Q: The target is a bacterial phosphotyrosine protein phosphatase I domain-containing protein: MNILFLCTSNIQRSKTAEELFRAANNNHQYKSAGLSEKYVSKANSTLCTVEMLQWADQVYVFEKQHIERIQKHTGDVYLPKISNLDISDDYQYFERDLILLLLERIKLT

The starting antibody Fv is: VH: QVQLVQSGAEVKKPGASVKVSCKAFGYTFTSYGMHWVRQAPGQGLEWVGWIGNPLNITRYAQKFQGRVTMTRDTSISTAYMELSRLRSDDTAVYYCARRGLPDDDDRWSWGQGTMVTVSS VL: DIQMTQSPSSVSASVGDRVTIACQASQYIYMSLNWYQQRPGKAPQLLIYADDFLASGVPSRFSGSGSGTDFTLTINSLQPEDFATYYCQQLLSKPFTFGGGTKLEIK

Structure prediction before any mutation:
């Protein structure tokens, strides 16, 4: 599957998820991106594009507002493939607690 | 519109415990963690700890390990901080705070503070 | 733990002055530095987040600069309401430590 992880800035939560699962389960293709142009520009990270949403078979977001943000720009087209992990912005890149939460909430074959 | 309303001031004797409550309004309580910060009179801000979503993982600053317990009751949207074996240097205002989204007006929301006085 | 060192501990200034406050982290802080204003008897209020982003509703005379380990809060053309205590905080790694504070007093 093509799997896309999205958070606000693509610094910590979504970047950790991409790199963790790319290393742990090479049966899938992984990308991550950010939804805020302001944060992505400052971080020099990757901004989410419609092409990435089309490429993905499954999209993971971290908060309910991430879904609302995608919906505002693209309507309901991508909603069926979006799952919310419900992990707040309290974790740094590769923090142990974040790794444990990701492994618990995402089960891939 | 995020609002955090804390319980009232407490006066305690050394060796006692205190439990401060923080009731949350205006957001999905279970989607965010809760931080606790204290400030002794005339002193700076000190991070005490945090209880995280979704699994109620707790992390405490080292000086509070073994004396502080942070819990949540999601049925009433309320977070708690309990500090045991109180000493006079635990006299402080205790704040709850929620960390939000970077682009949201609710980036950090603070409770009004709870004064805890520990005296003989 | 990341230590946050704030200087000066206090400063006396007049209305209209330009004031700078420094904050130094013991290790690199990646886009995770906040500045707060606290008036007596009140909870802290966010001024600056992610090193240099101005919080909503904060006057443009406040600015943050710096990155990595060295950060500065600047207040241009000081106003009477700016006499308060200012704190930096890192939000990279728990415990999310604060600087010791800078008290800004009227001269």
């Amino acid at each position: 599957m093509n799997i896309l992880f999205l958070c606000t800035s693509n610094i910590q939560r979504s970047k950790t998820a991409e790199e963790l699962f790319r290393a742990a389960n090479n049966n899938h293709q992984y990308k991550s991106a950010g939804l805020s142009e302001k944060y992505v520009s400052k971080a020099n990270s990757t901004l989410c594009t419609v092409e990435m949403l089309q490429w993905a078979d499954q999209v993971y977001v971290f908060e309910k507002q991430h879904i609302e943000r995608i919906q505002k720009h693209t309507g309901d087209v991508y909603l069926p493939k979006i799952s919310n992990l419900d992990i707040s912005d309290d974790y740094q890149y590769f923090e142990r607690d974040l790794i444990l939460l990701l492994l618990e909430r995402i089960k891939l074959t | 519109q995020v609002q955090l309303v804390q319980s009232g001031a407490e006066v305690k004797k050394p060796g006692a415990s205190v439990k401060v409550s923080c009731k949350a309004f205006g957001y999905t309580f279970t989607s965010y963690g809760m931080h606790w910060v204290r400030q002794a009179p005339g002193q700076g801000l000190e991070w005490v700890g945090w209880i995280g979503n979704p699994l109620n993982i707790t992390r405490y600053a080292q000086k509070f390990q073994g004396r502080v317990t942070m819990t949540r009751d999601t049925s009433i949207s309320t977070a708690y901080m309990e500090l045991s074996r109180l000493r006079s240097d635990d006299t402080a205002v205790y704040y709850c705070a929620r960390r939000g989204l970077p682009d949201d007006d609710d980036r950090w929301s603070w409770g009004q503070g709870t004064m805890v006085t520990v005296s003989s | 733990d990341i230590q946050m060192t704030q200087s000066p501990s206090s400063v006396s200034a007049s209305v209209g002055d330009r004031v700078t406050i420094a904050c130094q982290a013991s290790q690199y802080i990646y886009m995770s530095l906040n500045w707060y204003q606290q008036r007596p008897g009140k909870a802290p209020q966010l001024l600056i987040y992610a090193d240099d982003f101005l919080a909503s509703g904060v006057p443009s005379r406040f600015s943050g600069s710096g990155s990595g380990t060295d950060f500065t809060l600047t207040i241009n053309s000081l106003q009477p309401e700016d006499f308060a205590t200012y704190y930096c905080q890192q939000l990279l790694s728990k415990p999310f430590t604060f600087g010791g504070g800078t008290k800004l007093e009227i001269k």

A: All structures and binding changes here are computed predictions, not laboratory measurements.

Q: Numbering sequentially along the antibody's heavy (HC) and light (LC) chains, what happens with HC His35 to Asp and HC Arg59 to Asn?

A: HC His35 hydrogen-bonds to target Asp90, and HC Arg59 forms a salt bridge with target Asp97, near Arg96. Predicted binding is greatly reduced, and the antibody can no longer be placed reliably. A carboxylate facing target Asp90 may be repelled, though the two effects cannot be separated.

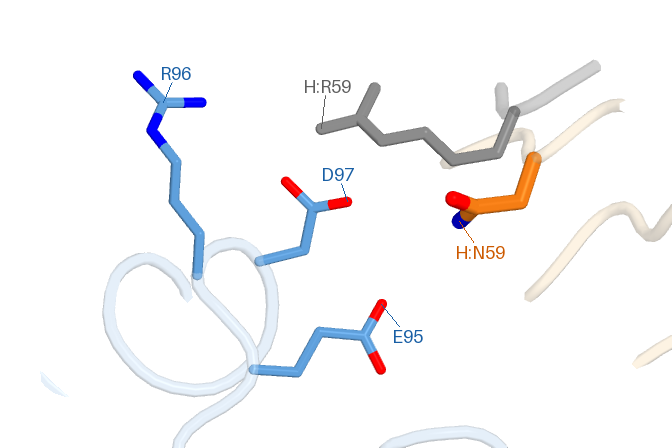
HC Arg59 to Asn, with the old side chain gray, the new one orange, and target Glu95, Arg96 and Asp97 blue. Dashes in these pictures mark polar contacts in a single prediction; the discussion ignores those that don't recur across predictions.

Q: What about HC Thr30 to Val with LC Phe53 to Leu?

A: HC Thr30 grazes target Asp86, while LC Phe53 lies against target Lys38, Tyr39 and Lys42. The pair is predicted to weaken binding. The valine makes no lasting contact, the leucine reaches only Lys42, and LC Tyr49 loses its hydrogen bond to target Lys38. Leucine probably covers this helix less well than a ring.

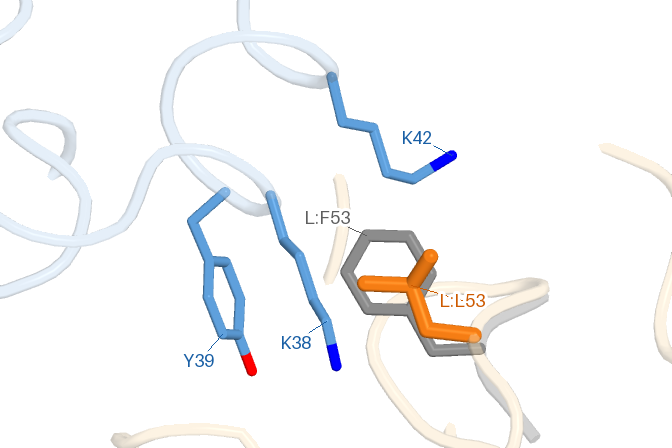
LC Phe53 to Leu, beside target Lys38, Tyr39 and Lys42.

Q: And LC Tyr49 to Trp with LC Phe53 to Trp?

A: LC Tyr49, a framework residue, bonds to target Lys38 and rests on Tyr39, sharing that helix with LC Phe53. The result is a large predicted loss, with no dependable binding mode. Two bulky indoles may crowd one another here.

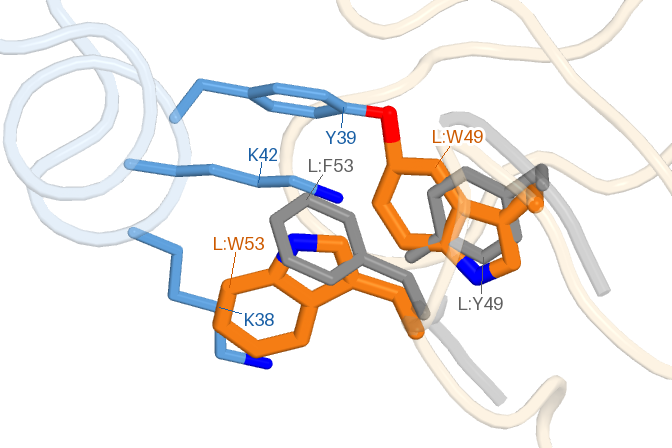
LC Tyr49 to Trp and LC Phe53 to Trp, with target Lys38, Tyr39 and Lys42.

Q: How do HC Leu101 to Ile, LC Ser32 to Phe and LC Phe53 to Trp fare?

A: HC Leu101 touches target Glu63 and Gln65, LC Ser32 has no stable partner, and LC Phe53 covers target Lys38, Tyr39 and Lys42. Predicted binding is improved, and this candidate becomes the reference, on which further mutations are made and judged. The isoleucine keeps Gln65, the tryptophan keeps Lys38 and Tyr39, and LC Phe32 reaches target Ile11 and Gln12. LC Asp51 also gains a salt bridge to target Lys42, although some hydrogen bonds elsewhere disappear. Surface buried by the new phenyl ring may help, but no mutation can be credited alone.

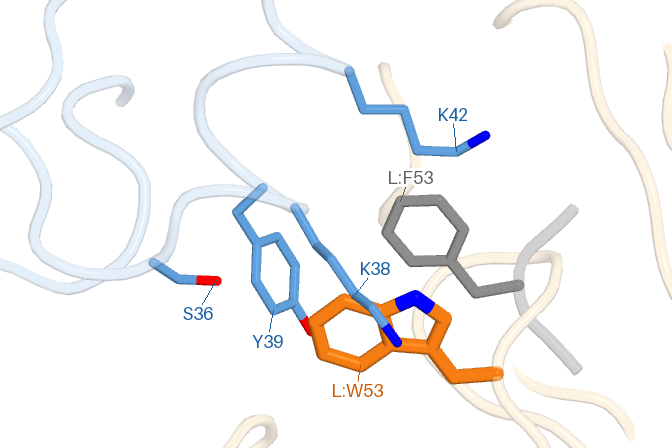
LC Phe53 to Trp, near target Ser36, Lys38, Tyr39 and Lys42.

Q: What comes of HC Gly33 to Arg, LC Phe32 to Arg and LC Leu92 to Val?

A: HC Gly33 brushes target Asp90, LC Phe32 sits on target Ile11 and Gln12, and LC Leu92 skims target Gln12 and Gln92. Predicted binding is much weaker. HC Arg33 pairs with target Asp90, LC Arg32 with target Asp89, and the valine meets Gln92. However, the phenyl contacts vanish, HC Trp50 leaves target Tyr91, and HC Asn53 loses hydrogen bonds to target Asp86 and Ser88. The new salt bridges apparently cannot repay that disruption.

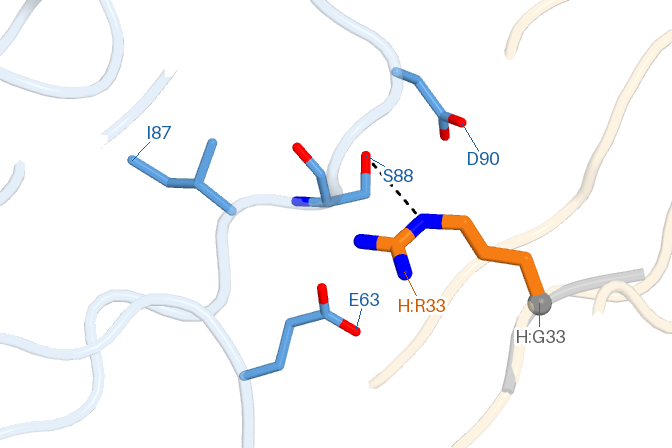
HC Gly33 to Arg, with target Glu63, Ile87, Ser88 and Asp90, the old binder overlaid on the new pose.

Q: What about LC Met31 to Lys, LC Trp53 to Gln and LC Leu92 to Asp?

A: LC Met31 nestles among target Ile11, Tyr39, Lys42 and Ala43, LC Trp53 covers target Lys38 and Tyr39, and LC Leu92 skims target Gln12 and Gln92. The set is predicted to be strongly deleterious, leaving no trustworthy complex. It probably sacrifices hydrophobic packing while putting a positive charge beside target Lys42.

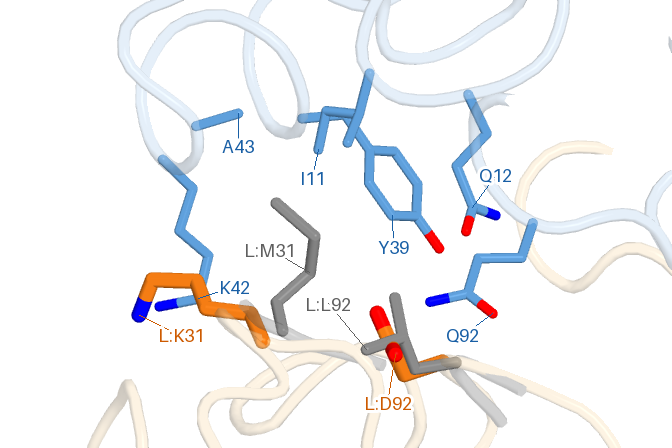
LC Met31 to Lys and LC Leu92 to Asp, overlaid on the earlier pose, with target Ile11, Gln12, Tyr39, Lys42 and Gln92.

Q: And HC Arg59 to Ala with HC Arg99 to Lys?

A: HC Arg59 pairs with target Asp97, and HC Arg99 with target Asp89 and Asp90. Predicted binding is essentially unchanged, so the reference stays. The alanine loses contact, while the lysine keeps a salt bridge and a backbone hydrogen bond with Asp89. This suggests that the Asp97 bridge is dispensable and that lysine can do much of the work of HC Arg99.

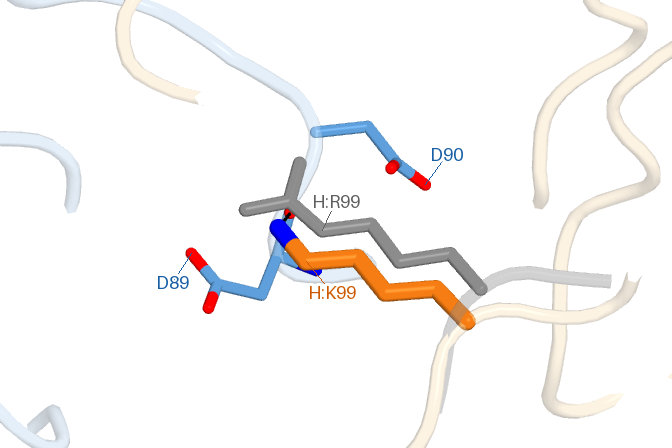
HC Arg99 to Lys, beside target Asp89 and Asp90.

Q: What do HC Pro54 to Arg and HC Asn56 to Asp do?

A: HC Pro54 rests against target Ile87, Leu101 and Arg105, while HC Asn56 has no regular partner. This is a predicted gain, and both mutations enter the reference. The arginine still lies along target Leu101 and Arg105, despite the latter's like charge, and forms salt bridges with target Asp86 and Glu104. HC Asn53 rearranges its hydrogen bonds with target Ser88. Since HC Asp56 stays unengaged, the arginine is the likelier contributor.

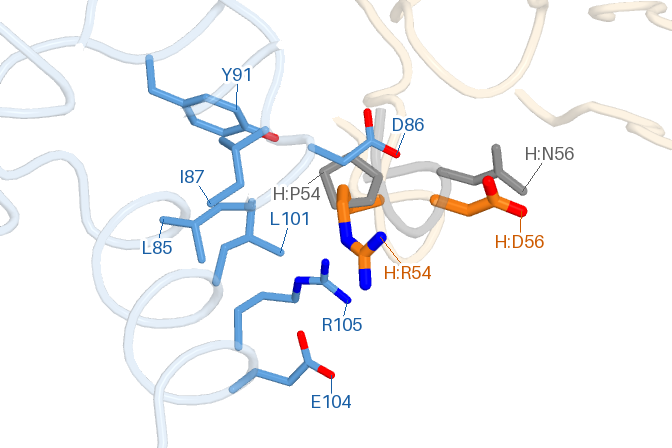
HC Pro54 to Arg and HC Asn56 to Asp, with target Asp86, Ile87, Leu101, Glu104 and Arg105.

Q: How about HC Gly33 to Pro, HC Asn53 to Arg and HC Ile101 to Leu?

A: HC Gly33 lightly touches target Ser88 and Asp90, HC Asn53 hydrogen-bonds to target Asp86 and Ser88, and HC Ile101 meets target Gln65. Predicted binding is sharply reduced, and no convincing arrangement emerges. The starting design accommodates that leucine, so suspicion falls on the rigid proline or on an arginine too long for the asparagine's bonds.

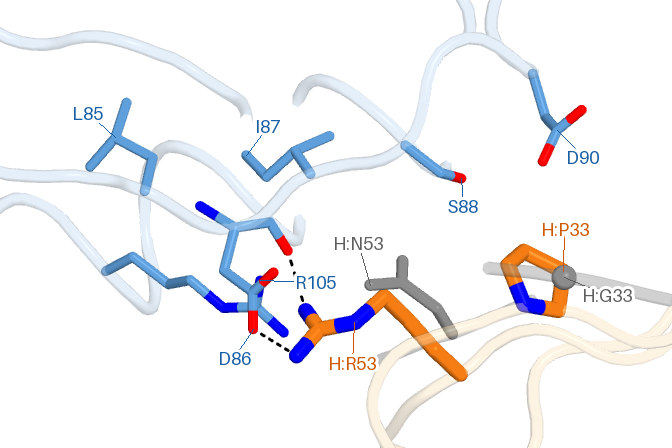
HC Asn53 to Arg and HC Gly33 to Pro, near target Asp86, Ile87, Ser88 and Asp90.

Q: What follows from HC Pro102 to His, LC Ala50 to Lys and LC Asp52 to Trp?

A: HC Pro102 contacts target Thr8, Tyr39 and Asp89, LC Ala50 touches target Tyr39, and LC Asp52 pairs with target Lys42. The candidate is predicted to be deleterious. The histidine only grazes target Gln65, the lysine stays on Tyr39, and the tryptophan leans on Lys42. Losing that salt bridge, along with the bonds from HC Asn53 to target Ser88, may explain it.

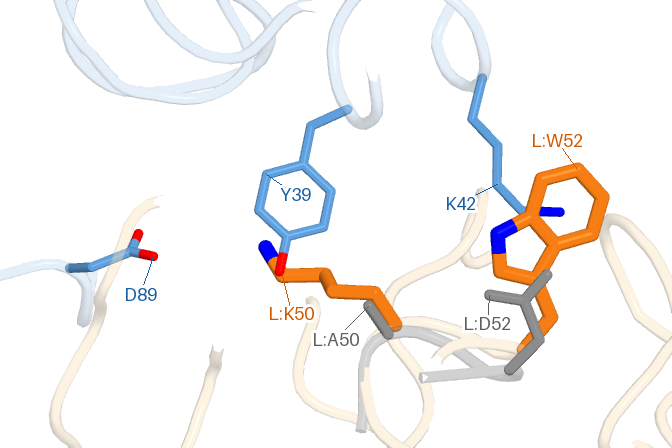
LC Ala50 to Lys and LC Asp52 to Trp, with target Tyr39, Lys42 and Asp89.

Q: And HC Ser31 to Asp with LC Phe96 to Tyr?

A: Both make only glancing contact, HC Ser31 with target Asp86 and Ser88, and LC Phe96 with target Asp90. Predicted binding is weaker. The aspartate pairs with target Lys64 but sits near the like-charged Asp86, and the tyrosine bonds to the Asp90 backbone. HC Asn53 again lets go of target Ser88, which may outweigh those additions.

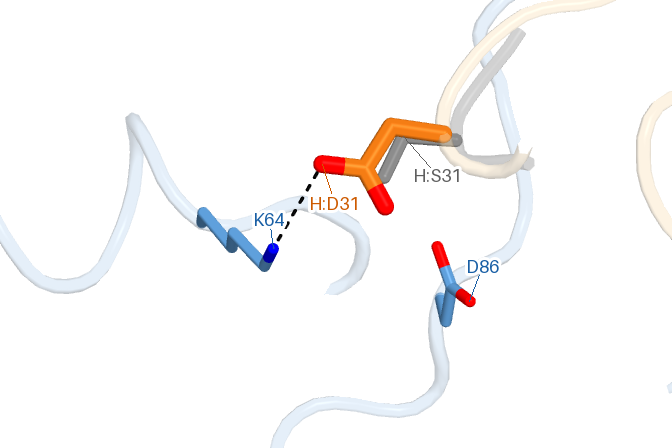
HC Ser31 to Asp, beside target Lys64 and Asp86.

Q: How do HC Trp50 to Ser, HC Arg59 to Asn and LC Asp51 to Trp fare?

A: HC Trp50 hydrogen-bonds to target Asp90 and lies against it and Tyr91. HC Arg59 pairs with target Asp97, and LC Asp51 with target Lys42. A large predicted loss follows, and the antibody's placement becomes uncertain. Since HC Arg59 seemed dispensable earlier, the missing HC indole or the lost LC charge is the likelier cause.

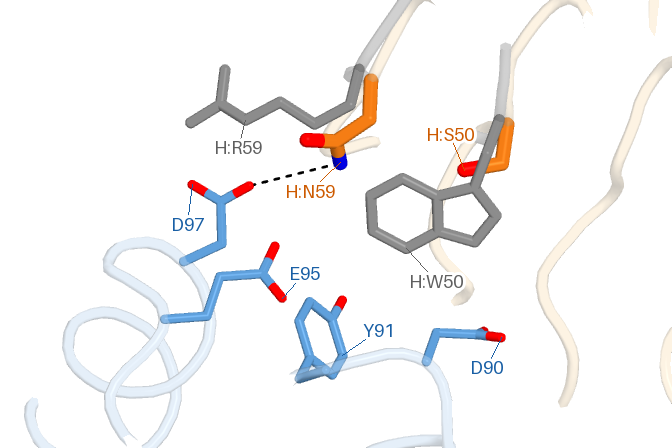
HC Arg59 to Asn and HC Trp50 to Ser, with target Asp90, Tyr91, Glu95 and Asp97.

Q: What if HC Ser31 to Asp comes with HC Asp103 to Asn and LC Trp53 to Phe?

A: HC Ser31 skims target Asp86 and Ser88, HC Asp103 bonds to target Ser36 and Arg69, and LC Trp53 covers target Lys38 and Tyr39. This is predicted to be neutral and is not kept. HC Asp31 again pairs with target Lys64, the asparagine makes only faint contacts, and the phenylalanine holds just Lys38. A regained bridge from HC Arg99 to target Asp89 may help offset the losses, and here HC Asn53 keeps its bonds.

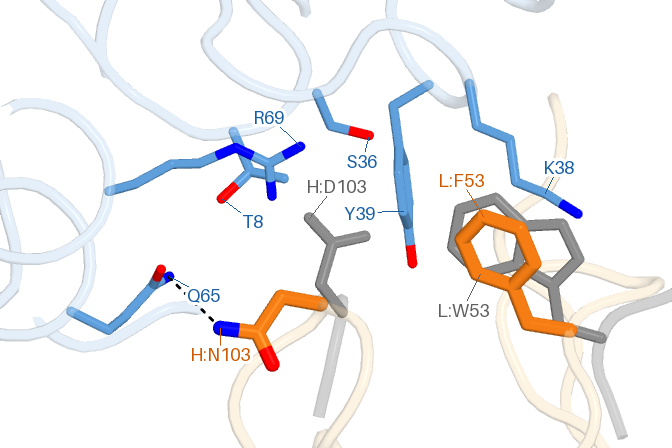
HC Asp103 to Asn and LC Trp53 to Phe, with target Ser36, Lys38, Tyr39, Gln65 and Arg69.

Q: What about HC Pro102 to Asp with LC Leu92 to Tyr?

A: HC Pro102 sits against target Thr8, Tyr39 and Asp89, and the backbone of LC Leu92 hydrogen-bonds to target Gln12. Predicted binding is about the same, so the reference stands. The aspartate finds no lasting partner, and the tyrosine only brushes target Gln12 and Gln92. A new hydrogen bond from LC Ser93 to target Gln92 may compensate.

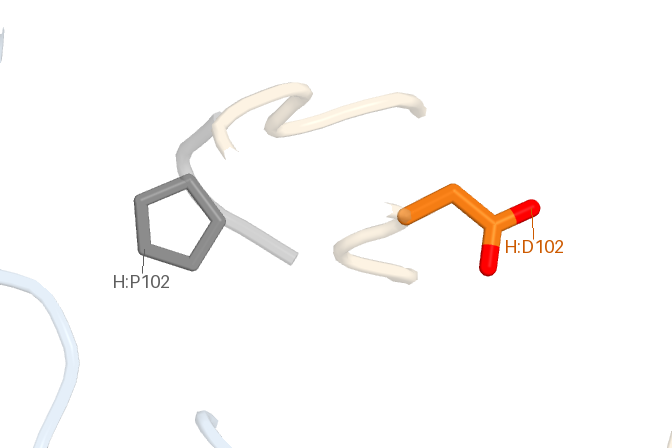
HC Pro102 to Asp, the old binder overlaid on the new pose, with no target residue near enough to show.

Q: And HC Asn53 to Ile with HC Pro102 to Ser?

A: HC Asn53 bonds to the target backbone at Asp86 and Ser88 and to the Ser88 side chain, while HC Pro102 contacts target Thr8, Tyr39 and Asp89. The pair is predicted to weaken binding greatly. The isoleucine disengages, the serine merely grazes target Gln65, and HC Arg54 loses its bridge to target Asp86, though a few contacts form elsewhere. Since the proline could be replaced before, isoleucine's inability to make the amide's hydrogen bonds is the more plausible cause.

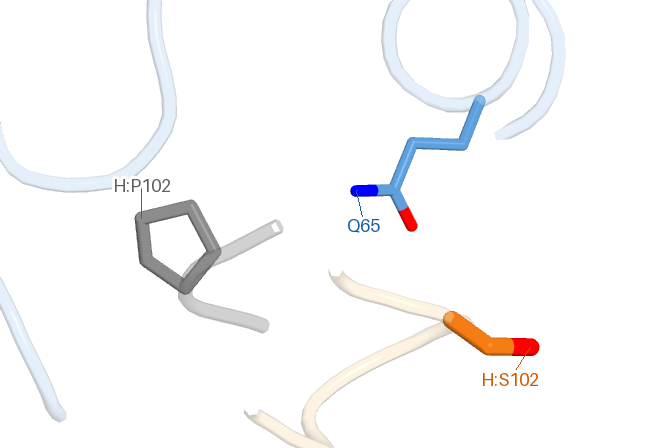
HC Pro102 to Ser, near target Gln65, the old binder overlaid on the new pose.

Q: What do HC Pro102 to Glu, HC Asp105 to Glu and LC Leu92 to Tyr do?

A: HC Pro102 touches target Thr8, Tyr39 and Asp89, HC Asp105 has no stable partner, and LC Leu92 bonds through its backbone to target Gln12. The candidate is predicted to be beneficial and becomes the reference. HC Glu102 makes no lasting contact, HC Glu105 skims target Tyr39, and LC Tyr92 keeps the backbone bond, so their own contacts do not explain the result. The effect may be indirect: HC Asp104 settles on target Tyr39 and pairs with target Arg69 in place of HC Asp103, HC Arg54 reaches target Ile87, and LC Tyr49 bonds to target Lys38, although some packing elsewhere is lost.

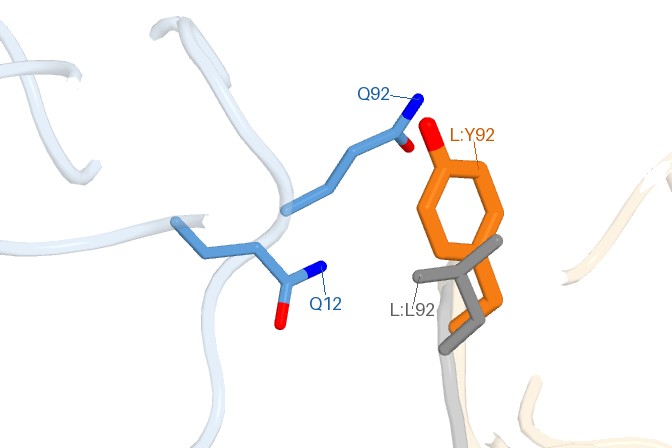
LC Leu92 to Tyr, beside target Gln12 and Gln92.

Q: Which design comes out best overall?

A: That last candidate, whose predicted binding is far stronger than at the start. It carries HC Arg54, Asp56, Ile101, Glu102 and Glu105, with LC Phe32, Trp53 and Tyr92. Its sequence is: VH: QVQLVQSGAEVKKPGASVKVSCKAFGYTFTSYGMHWVRQAPGQGLEWVGWIGNRLDITRYAQKFQGRVTMTRDTSISTAYMELSRLRSDDTAVYYCARRGIEDDEDRWSWGQGTMVTVSS VL: DIQMTQSPSSVSASVGDRVTIACQASQYIYMFLNWYQQRPGKAPQLLIYADDWLASGVPSRFSGSGSGTDFTLTINSLQPEDFATYYCQQLYSKPFTFGGGTKLEIK

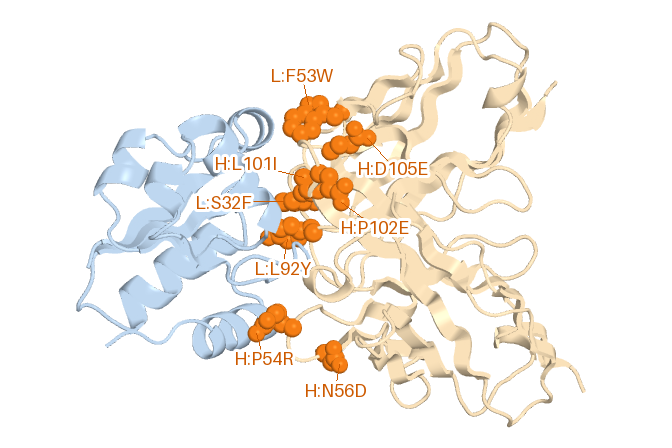
The final complex, with the target pale blue, the binder pale orange and the mutated side chains as orange spheres.

Q: What does this target want from a binder?

A: The predictions favor hydrogen-bond donors and positive charges along the target's acidic loop from Asp86 to Asp90: HC His35 and Trp50 facing Asp90, asparagine at HC 53, arginine at HC 54, and arginine or lysine at HC 99. They favor hydrophobic side chains at HC 55 and 57 against target Leu101, and at LC 31 and 32 against target Ile11. The target helix from Lys38 to Lys42 is suited by tyrosine at LC 49, an aromatic ring at LC 53 and aspartates at LC 51 and 52.

They disfavor losing the hydrogen bonds of HC Asn53, arginine or proline at HC 33, an acid at HC 35, a small residue at HC 50, positive charges at LC 31 or 32, and tryptophans at both LC 49 and 53. Because the mutations come in groups, each of these preferences is an inference.